Scientist: The target is chorismate mutase from Methylobacterium: MSQIIVPQQPQDPVAGLVGAQIDALLAELHRKRAELTEQRTGLDRRGPTGDARIDRLNVELGVQISDGLATINQLIEQVETFAIDMTRDLPAA

The starting minibinder is: MDEFLRFVELFRKPLRSVIEQFKEFKRRFRRAARDPDDDDDDPPPDPDYDLDDLFRRFDRMLDRLERFLEEQEEELDEEIEEFERD

The two are predicted to dock like this:
Amino acid sequence: MSQIIVPQQPQDPVAGLVGAQIDALLAELHRKRAELTEQRTGLDRRGPTGDARIDRLNVELGVQISDGLATINQLIEQVETFAIDMTRDLPAA
Amino acid sequence: MDEFLRFVELFRKPLRSVIEQFKEFKRRFRRAARDPDDDDDDPPPDPDYDLDDLFRRFDRMLDRLERFLEEQEEELDEEIEEFERD
Repeated sequence: MSQIIVPQQPQDPVAGLVGAQIDALLAELHRKRAELTEQRTGLDRRGPTGDARIDRLNVELGVQISDGLATINQLIEQVETFAIDMTRDLPAA
Repeated sequence: MDEFLRFVELFRKPLRSVIEQFKEFKRRFRRAARDPDDDDDDPPPDPDYDLDDLFRRFDRMLDRLERFLEEQEEELDEEIEEFERD
């Protein structure tokens, strides 16, 4: 029984290992972003509960989830920018 | 209330997981870049110098996320305690 194997071409072992680590980190960041987005959607679908205090807490939690999403987006952007820089080898201007 | 607390837990877990994944990424990346046989006499290539700056910026953002979780926890704990005491 063979498992799914993702073969890496042996070009530069250090560069290949670094690329795999970056890809794994990006995949986890996107997965966690999707989890937070789903949580926000679930919270929004509940709507008003009839209890003003719970409704206020739900609104605050929604704001905090949005702030968490913004932070994850910034982390994703920084990792993606770094990955692009490593791939380009910055050509001389 | 019970449903609210469930949402809070489901919100906190992904954020803490992000923090732990970055800590694990940093550890694995430093190990790979350091070369096990290198006693630190080799200067790293130019892209490796950007790694320290990248990790500093990630550390600041993760610290802000960790403080955000602490502040959210304090605020919600106060609201829950008021709710339960009444």

Every structure and effect we discuss is computed by a model, not measured.

The first variant combines F4Q and F11L in the binder's first helix. Phe4 rests against target Leu57, Asn58 and Leu61, and Phe11 against Leu36, Leu61, Gln64 and Ile65. Is that pair bad news for binding?

Colleague: Yes, predicted binding suffers, and the binder has no reliable placement. Losing two rings probably leaves this largely hydrophobic surface poorly covered.

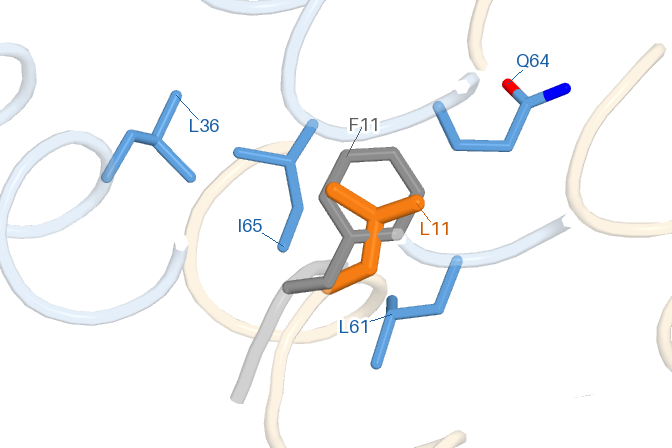
F11L beside target Leu36, Leu61, Gln64 and Ile65, with the old side chain gray, the new one orange and the target's residues blue. Only one of the repeated predictions is pictured each time, with dashes for its possible hydrogen bonds; only those that persist from model to model count as bonds in the text.

Scientist: Take F22Y with D86Y. Binder Phe22 meets target Leu25, Leu29, Leu75 and Val79, while the terminal Asp86 forms a salt bridge with Arg53. Up, down or flat?

Colleague: Down, in the prediction, with an uncertain pose. Burying a hydroxyl among hydrocarbon side chains could be costly, as could removing the salt bridge.

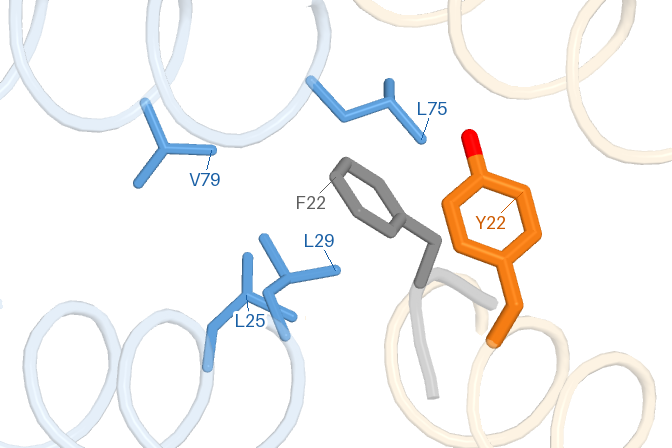
F22Y, overlaid on the earlier pose, among target Leu25, Leu29, Leu75 and Val79.

Scientist: What about M1N with F7M? Binder Met1 grazes target Ile54 and Leu57, and Phe7 lies on Gly42, Leu43 and Arg46. The effect?

Colleague: Negative, as modelled. No dependable pose emerges, but a flat ring may cover the surface at target Gly42 better than flexible methionine.

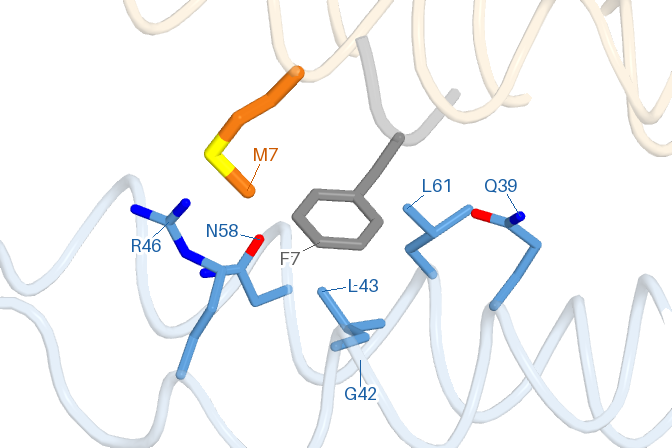
F7M, overlaid on the earlier pose, near target Gln39, Gly42, Leu43 and Arg46.

Scientist: Consider P14Y with E75R. Binder Pro14 touches target Lys32 and Leu36, and Glu75, in the second helix, sits near the similarly charged target Glu60. Does this impair binding?

Colleague: Yes, predicted binding is impaired, and the placement is unclear. Arginine should relieve the repulsion, so tyrosine's bulk is a suspect, though neither change is isolated.

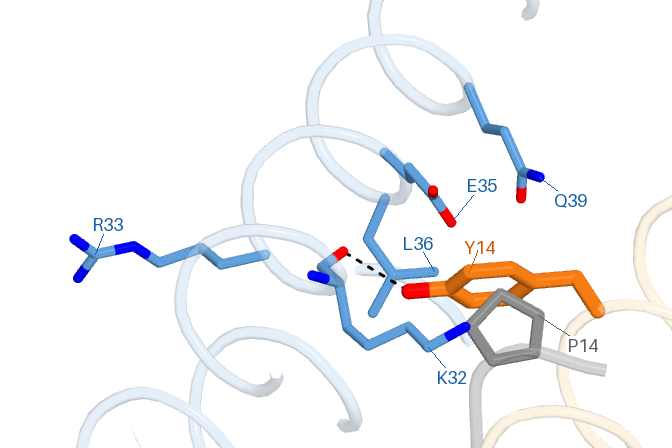
P14Y near target Lys32, Glu35 and Leu36.

Scientist: What do S17A and L65K do? Binder Ser17 only brushes target Lys32, while Leu65 leans on Thr71.

Colleague: They weaken predicted binding and leave the pose unresolved. Lysine may bring a charge into a sheltered part of the interface. The starting design remains the running best.

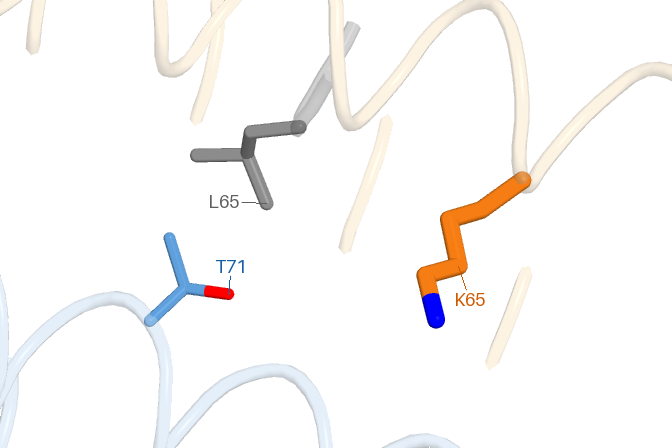
L65K, overlaid on the earlier pose, beside target Thr71.

Scientist: L10N and A32L both fall in the first helix, where Leu10 contacts target Gln39 and Ala32 contacts target Leu17. Bad news?

Colleague: No, good news: predicted binding rises, making this the running best. Both positions keep their partners. Binder Pro14, Leu65 and Leu76 gain contacts, while Phe58 and Met61 lose some. Leucine may cover target Leu17 more fully, and asparagine may suit polar Gln39, but the credit can't be divided.

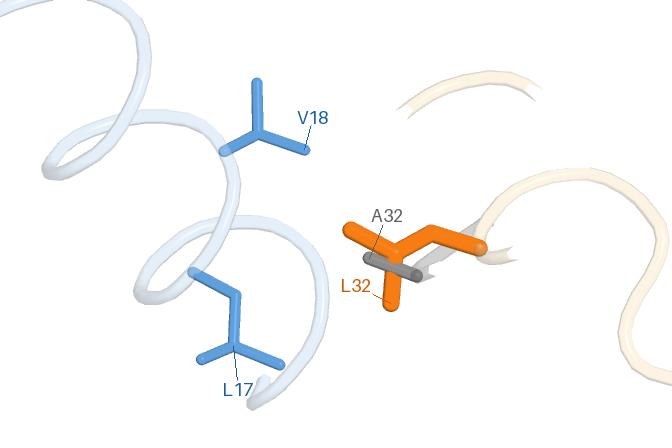
A32L beside target Leu17 and Val18.

Scientist: On that design come F4Y and P14I. Binder Phe4 touches target Leu57, Asn58 and Leu61, and Pro14 now meets Lys32, Glu35 and Leu36. Up, down or flat?

Colleague: Up, by prediction, so both carry forward. Tyr4 keeps the two leucines, and Ile14 keeps proline's partners. Binder Asn10 gains a hydrogen bond to target Gln39, although Leu15 and Val18 lose some packing. Replacing proline plausibly steadies the helix by restoring a backbone hydrogen bond, but tyrosine may contribute too.

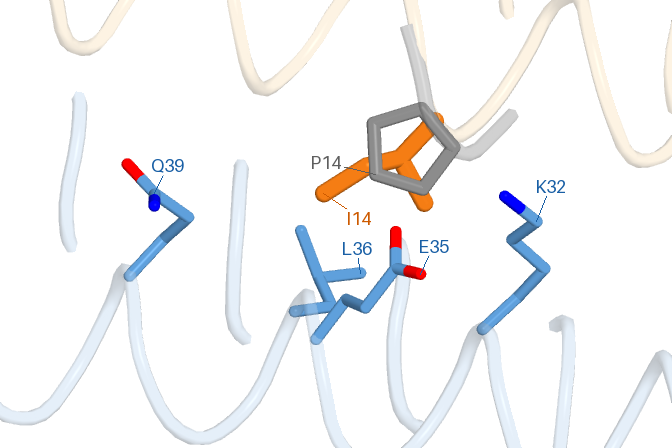
P14I beside target Lys32, Glu35, Leu36 and Gln39.

Scientist: Now I14Y with F22R. Binder Ile14 lies against target Lys32, Glu35 and Leu36, and Phe22 among Leu25, Leu29, Leu75 and Val79. In a word?

Colleague: Negative, and the predicted loss is large. There is no trustworthy pose. Arginine in that hydrophobic cluster is a likely cause, though tyrosine at 14 also appears in an earlier losing pair.

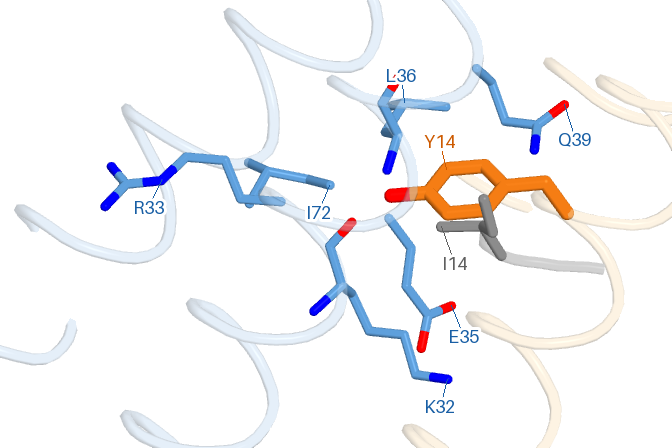
I14Y, overlaid on the earlier pose, near target Lys32, Glu35 and Leu36.

Scientist: How about F7S with F83V? Binder Phe7 covers target Gln39, Gly42, Leu43 and Arg46. Phe83 touches Arg53, Ile54 and Leu57, with a backbone hydrogen bond to Arg53. Is binding impaired?

Colleague: Yes, in the model. Ser7 makes hydrogen bonds with target Gln39 and Arg46, but Val83 scarcely reaches Arg53. The new polar contacts apparently don't repay the lost aromatic packing.

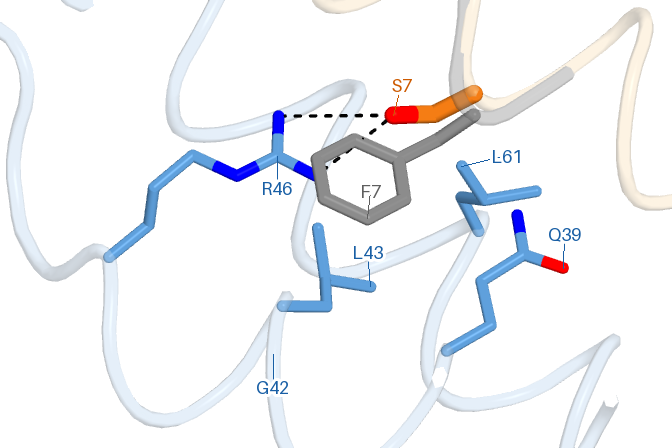
F7S near target Gln39, Gly42, Leu43 and Arg46.

Scientist: What do Q21G and F29H do? The binder's Gln21 touches target Glu28, and its Phe29 touches target Val18 and Phe82.

Colleague: They weaken computed binding. Gly21 just skims target Leu25, while His29 keeps Val18 and trades Phe82 for the target's Gln21. Glycine may loosen the helix, and histidine offers a less hydrophobic surface.

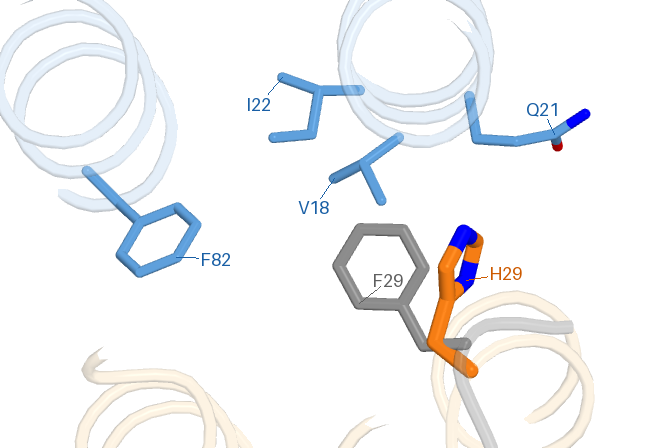
F29H near target Val18, Gln21, Ile22 and Phe82.

Scientist: Take F7I with E75D. Binder Phe7 spans that patch from target Gln39 to Arg46, whereas Glu75 hardly touches Gln64. Is this bad news?

Colleague: Yes, predicted binding suffers badly. Ile7 contacts target Leu61 instead, Asp75 has no stable partner, and binder Asn10 loses its hydrogen bond. Branched isoleucine probably can't reach across the patch as the ring does.

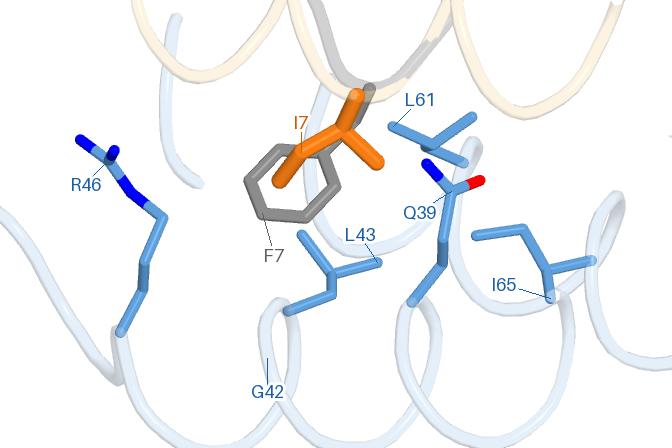
F7I near target Gln39, Gly42, Leu43, Arg46 and Leu61.

Scientist: Next is R28L with F68Y. Binder Arg28 hydrogen-bonds to target Gln21, and Phe68 lies over Asp67 and Gly68. Up, down or flat?

Colleague: Down, as predicted by the model. Leu28 still touches target Gln21 but can't form that bond. Tyr68 exchanges its packing for a hydrogen bond to the backbone of target Gln64, which seems insufficient compensation.

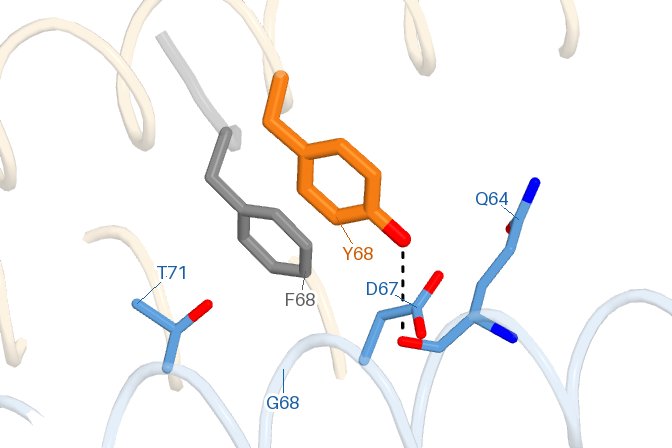
F68Y near target Gln64, Asp67, Gly68 and Thr71.

Scientist: And V8H with F68H? Binder Val8 touches target Leu61, with Phe68 still over Asp67 and Gly68. One word?

Colleague: Negative, probably, though this prediction is less certain. His8 keeps Leu61, His68 shifts to target Gln64, and binder Leu76 and Phe83 lose contacts. Histidine may be too polar for either site. The running best stands.

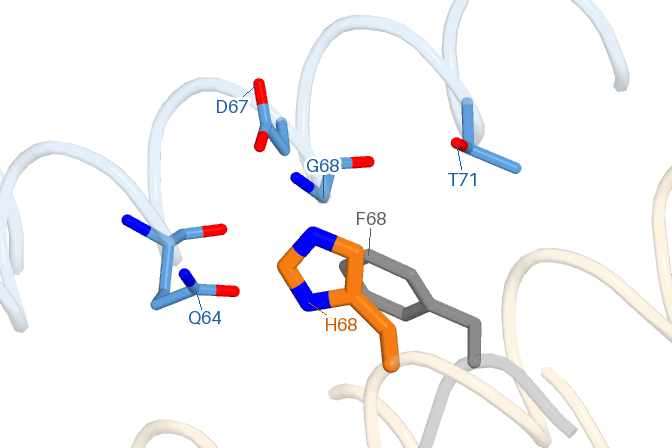
F68H near target Gln64, Asp67, Gly68 and Thr71.

Scientist: D39R and D40H sit in the loop between the binder's helices, where neither aspartate has a lasting target contact. Do they impair binding?

Colleague: No, they improve predicted binding, and both join the running best. Neither new residue holds on to the target. Binder Phe58 gains target Leu25 and Val79, but it does that in a losing variant too, so the contacts don't explain this. Reduced repulsion within the very acidic loop is one possibility.

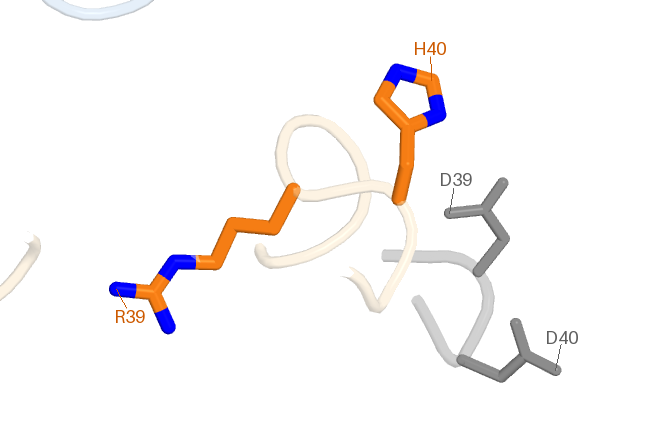
D39R and D40H, with the old binder overlaid on the new pose and no target residue near enough to draw.

Scientist: What does F29I with E71R do? Binder Phe29 now rests on target Val18, and Glu71, in the second helix, has no regular partner on the target.

Colleague: It weakens modelled binding. Ile29 touches target Val18 and Gln21, but packing is lost elsewhere, including binder Phe7 against target Arg46. The ring's shape may matter, or the charge reversal may disturb the binder.

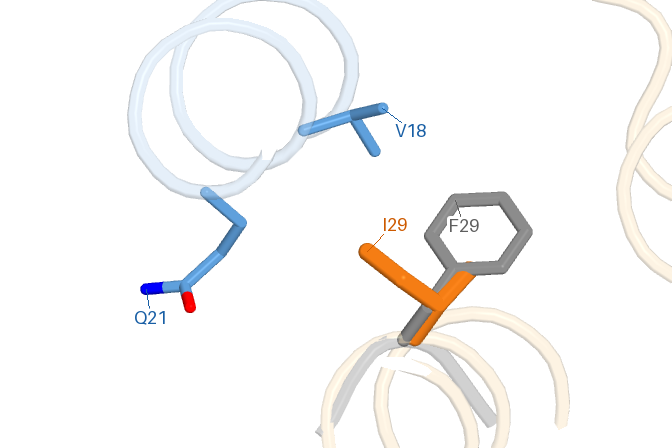
F29I beside target Val18 and Gln21.

Scientist: Consider P36Y with M61I. Binder Pro36, in the loop, makes no consistent contact, while Met61 reaches target Leu75, Gln78 and Val79. Bad news for binding?

Colleague: Yes, it's predicted to suffer. Tyr36 picks up target Val14, but Ile61 keeps only Leu75, and binder Asn10 loses its hydrogen bond. Methionine's longer reach probably suits this site.

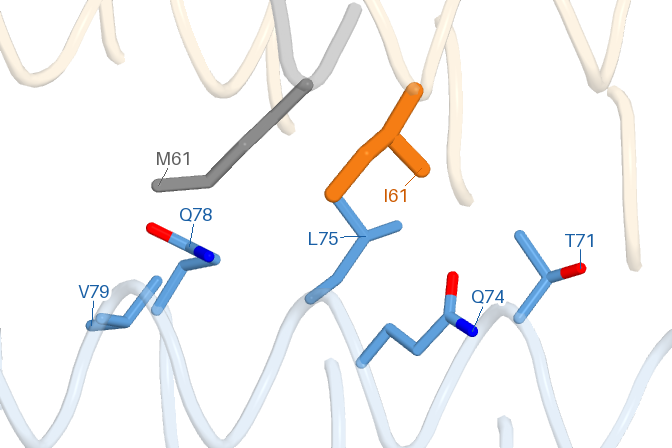
M61I near target Leu75, Gln78 and Val79.

Scientist: How about F22W with F29L? Binder Phe22 sits among target Leu25, Leu29, Leu75 and Val79, and Phe29 against Val18. Up, down or flat?

Colleague: Down, in the prediction. Trp22 loses target Leu29, and binder Phe58 loses target Leu25, while the new leucine keeps Val18. Tryptophan may crowd the cluster, or leucine may cover less surface.

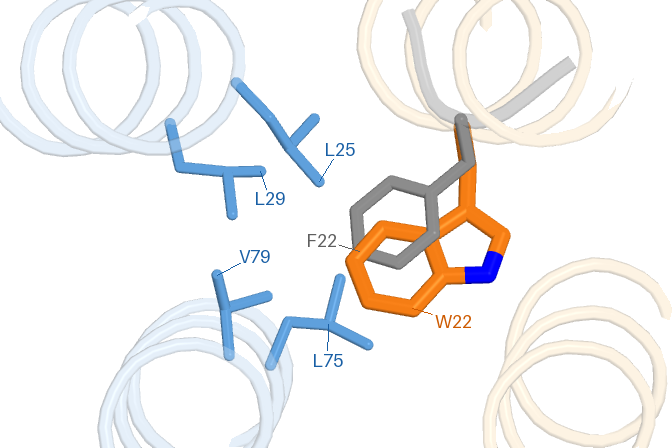
F22W among target Leu25, Leu29, Leu75 and Val79.

Scientist: Take F11V with F83M. Binder Phe11 contacts target Leu36, Gln64 and Ile65, and Phe83 contacts Arg53, Ile54 and Leu57. The effect?

Colleague: Negative, with a large predicted drop and no credible placement. Removing a ring from each helix probably takes away important anchoring.

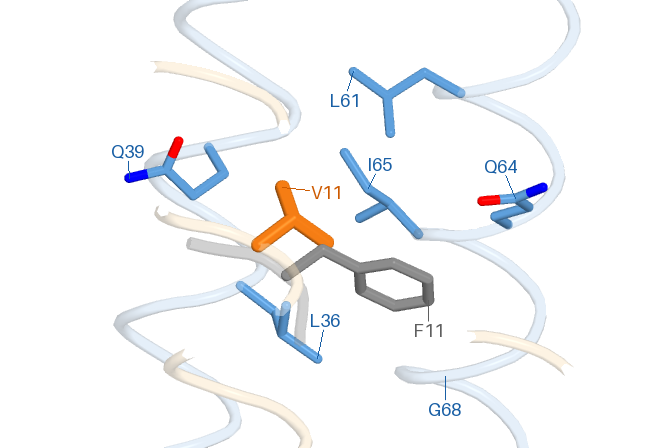
F11V near target Leu36, Leu61, Gln64 and Ile65.

Scientist: Which design is best overall?

Colleague: The one carrying F4Y, L10N, P14I, A32L, D39R and D40H. Its interface is confidently modelled, and its predicted binding is far better than the starting design's: MDEYLRFVENFRKILRSVIEQFKEFKRRFRRLARDPDDRHDDPPPDPDYDLDDLFRRFDRMLDRLERFLEEQEEELDEEIEEFERD

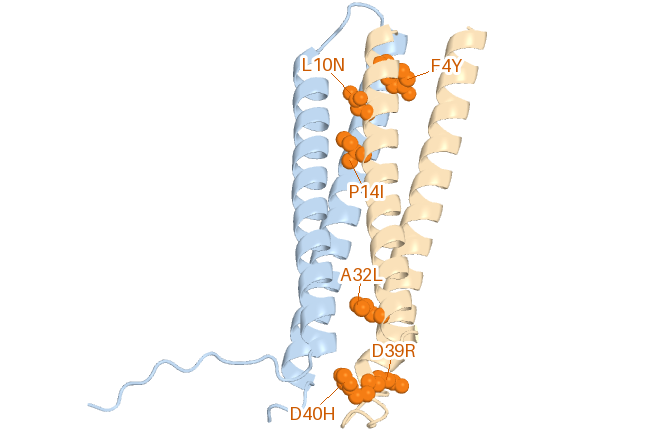
The final complex, with the target pale blue, the binder pale orange and the side chains that differ from the start as orange spheres.

Scientist: So what does this target want from a binder?

Colleague: The predictions favor two helices presenting well-fitted aromatic side chains, though paired changes make each position's role an inference. On the first helix, that means Phe7 over target Gly42 and Leu43, Phe11 against Leu36 and Ile65, Phe22 in the cluster around Leu25, and Phe29 on Val18. On the second, it means Met61 reaching target Leu75 and Val79, Phe68 over Gly68, and Phe83 by Arg53 and Ile54.

They also favor tyrosine at binder position 4, isoleucine at 14, leucine at 32 and a less acidic loop, with binder Asn10 and Arg28 hydrogen-bonding to target Gln39 and Gln21. They argue against shrinking the anchoring rings, adding charge or polarity at 22 or 65, using bulkier residues at 14 or 22, and giving up broad packing to gain a hydrogen bond.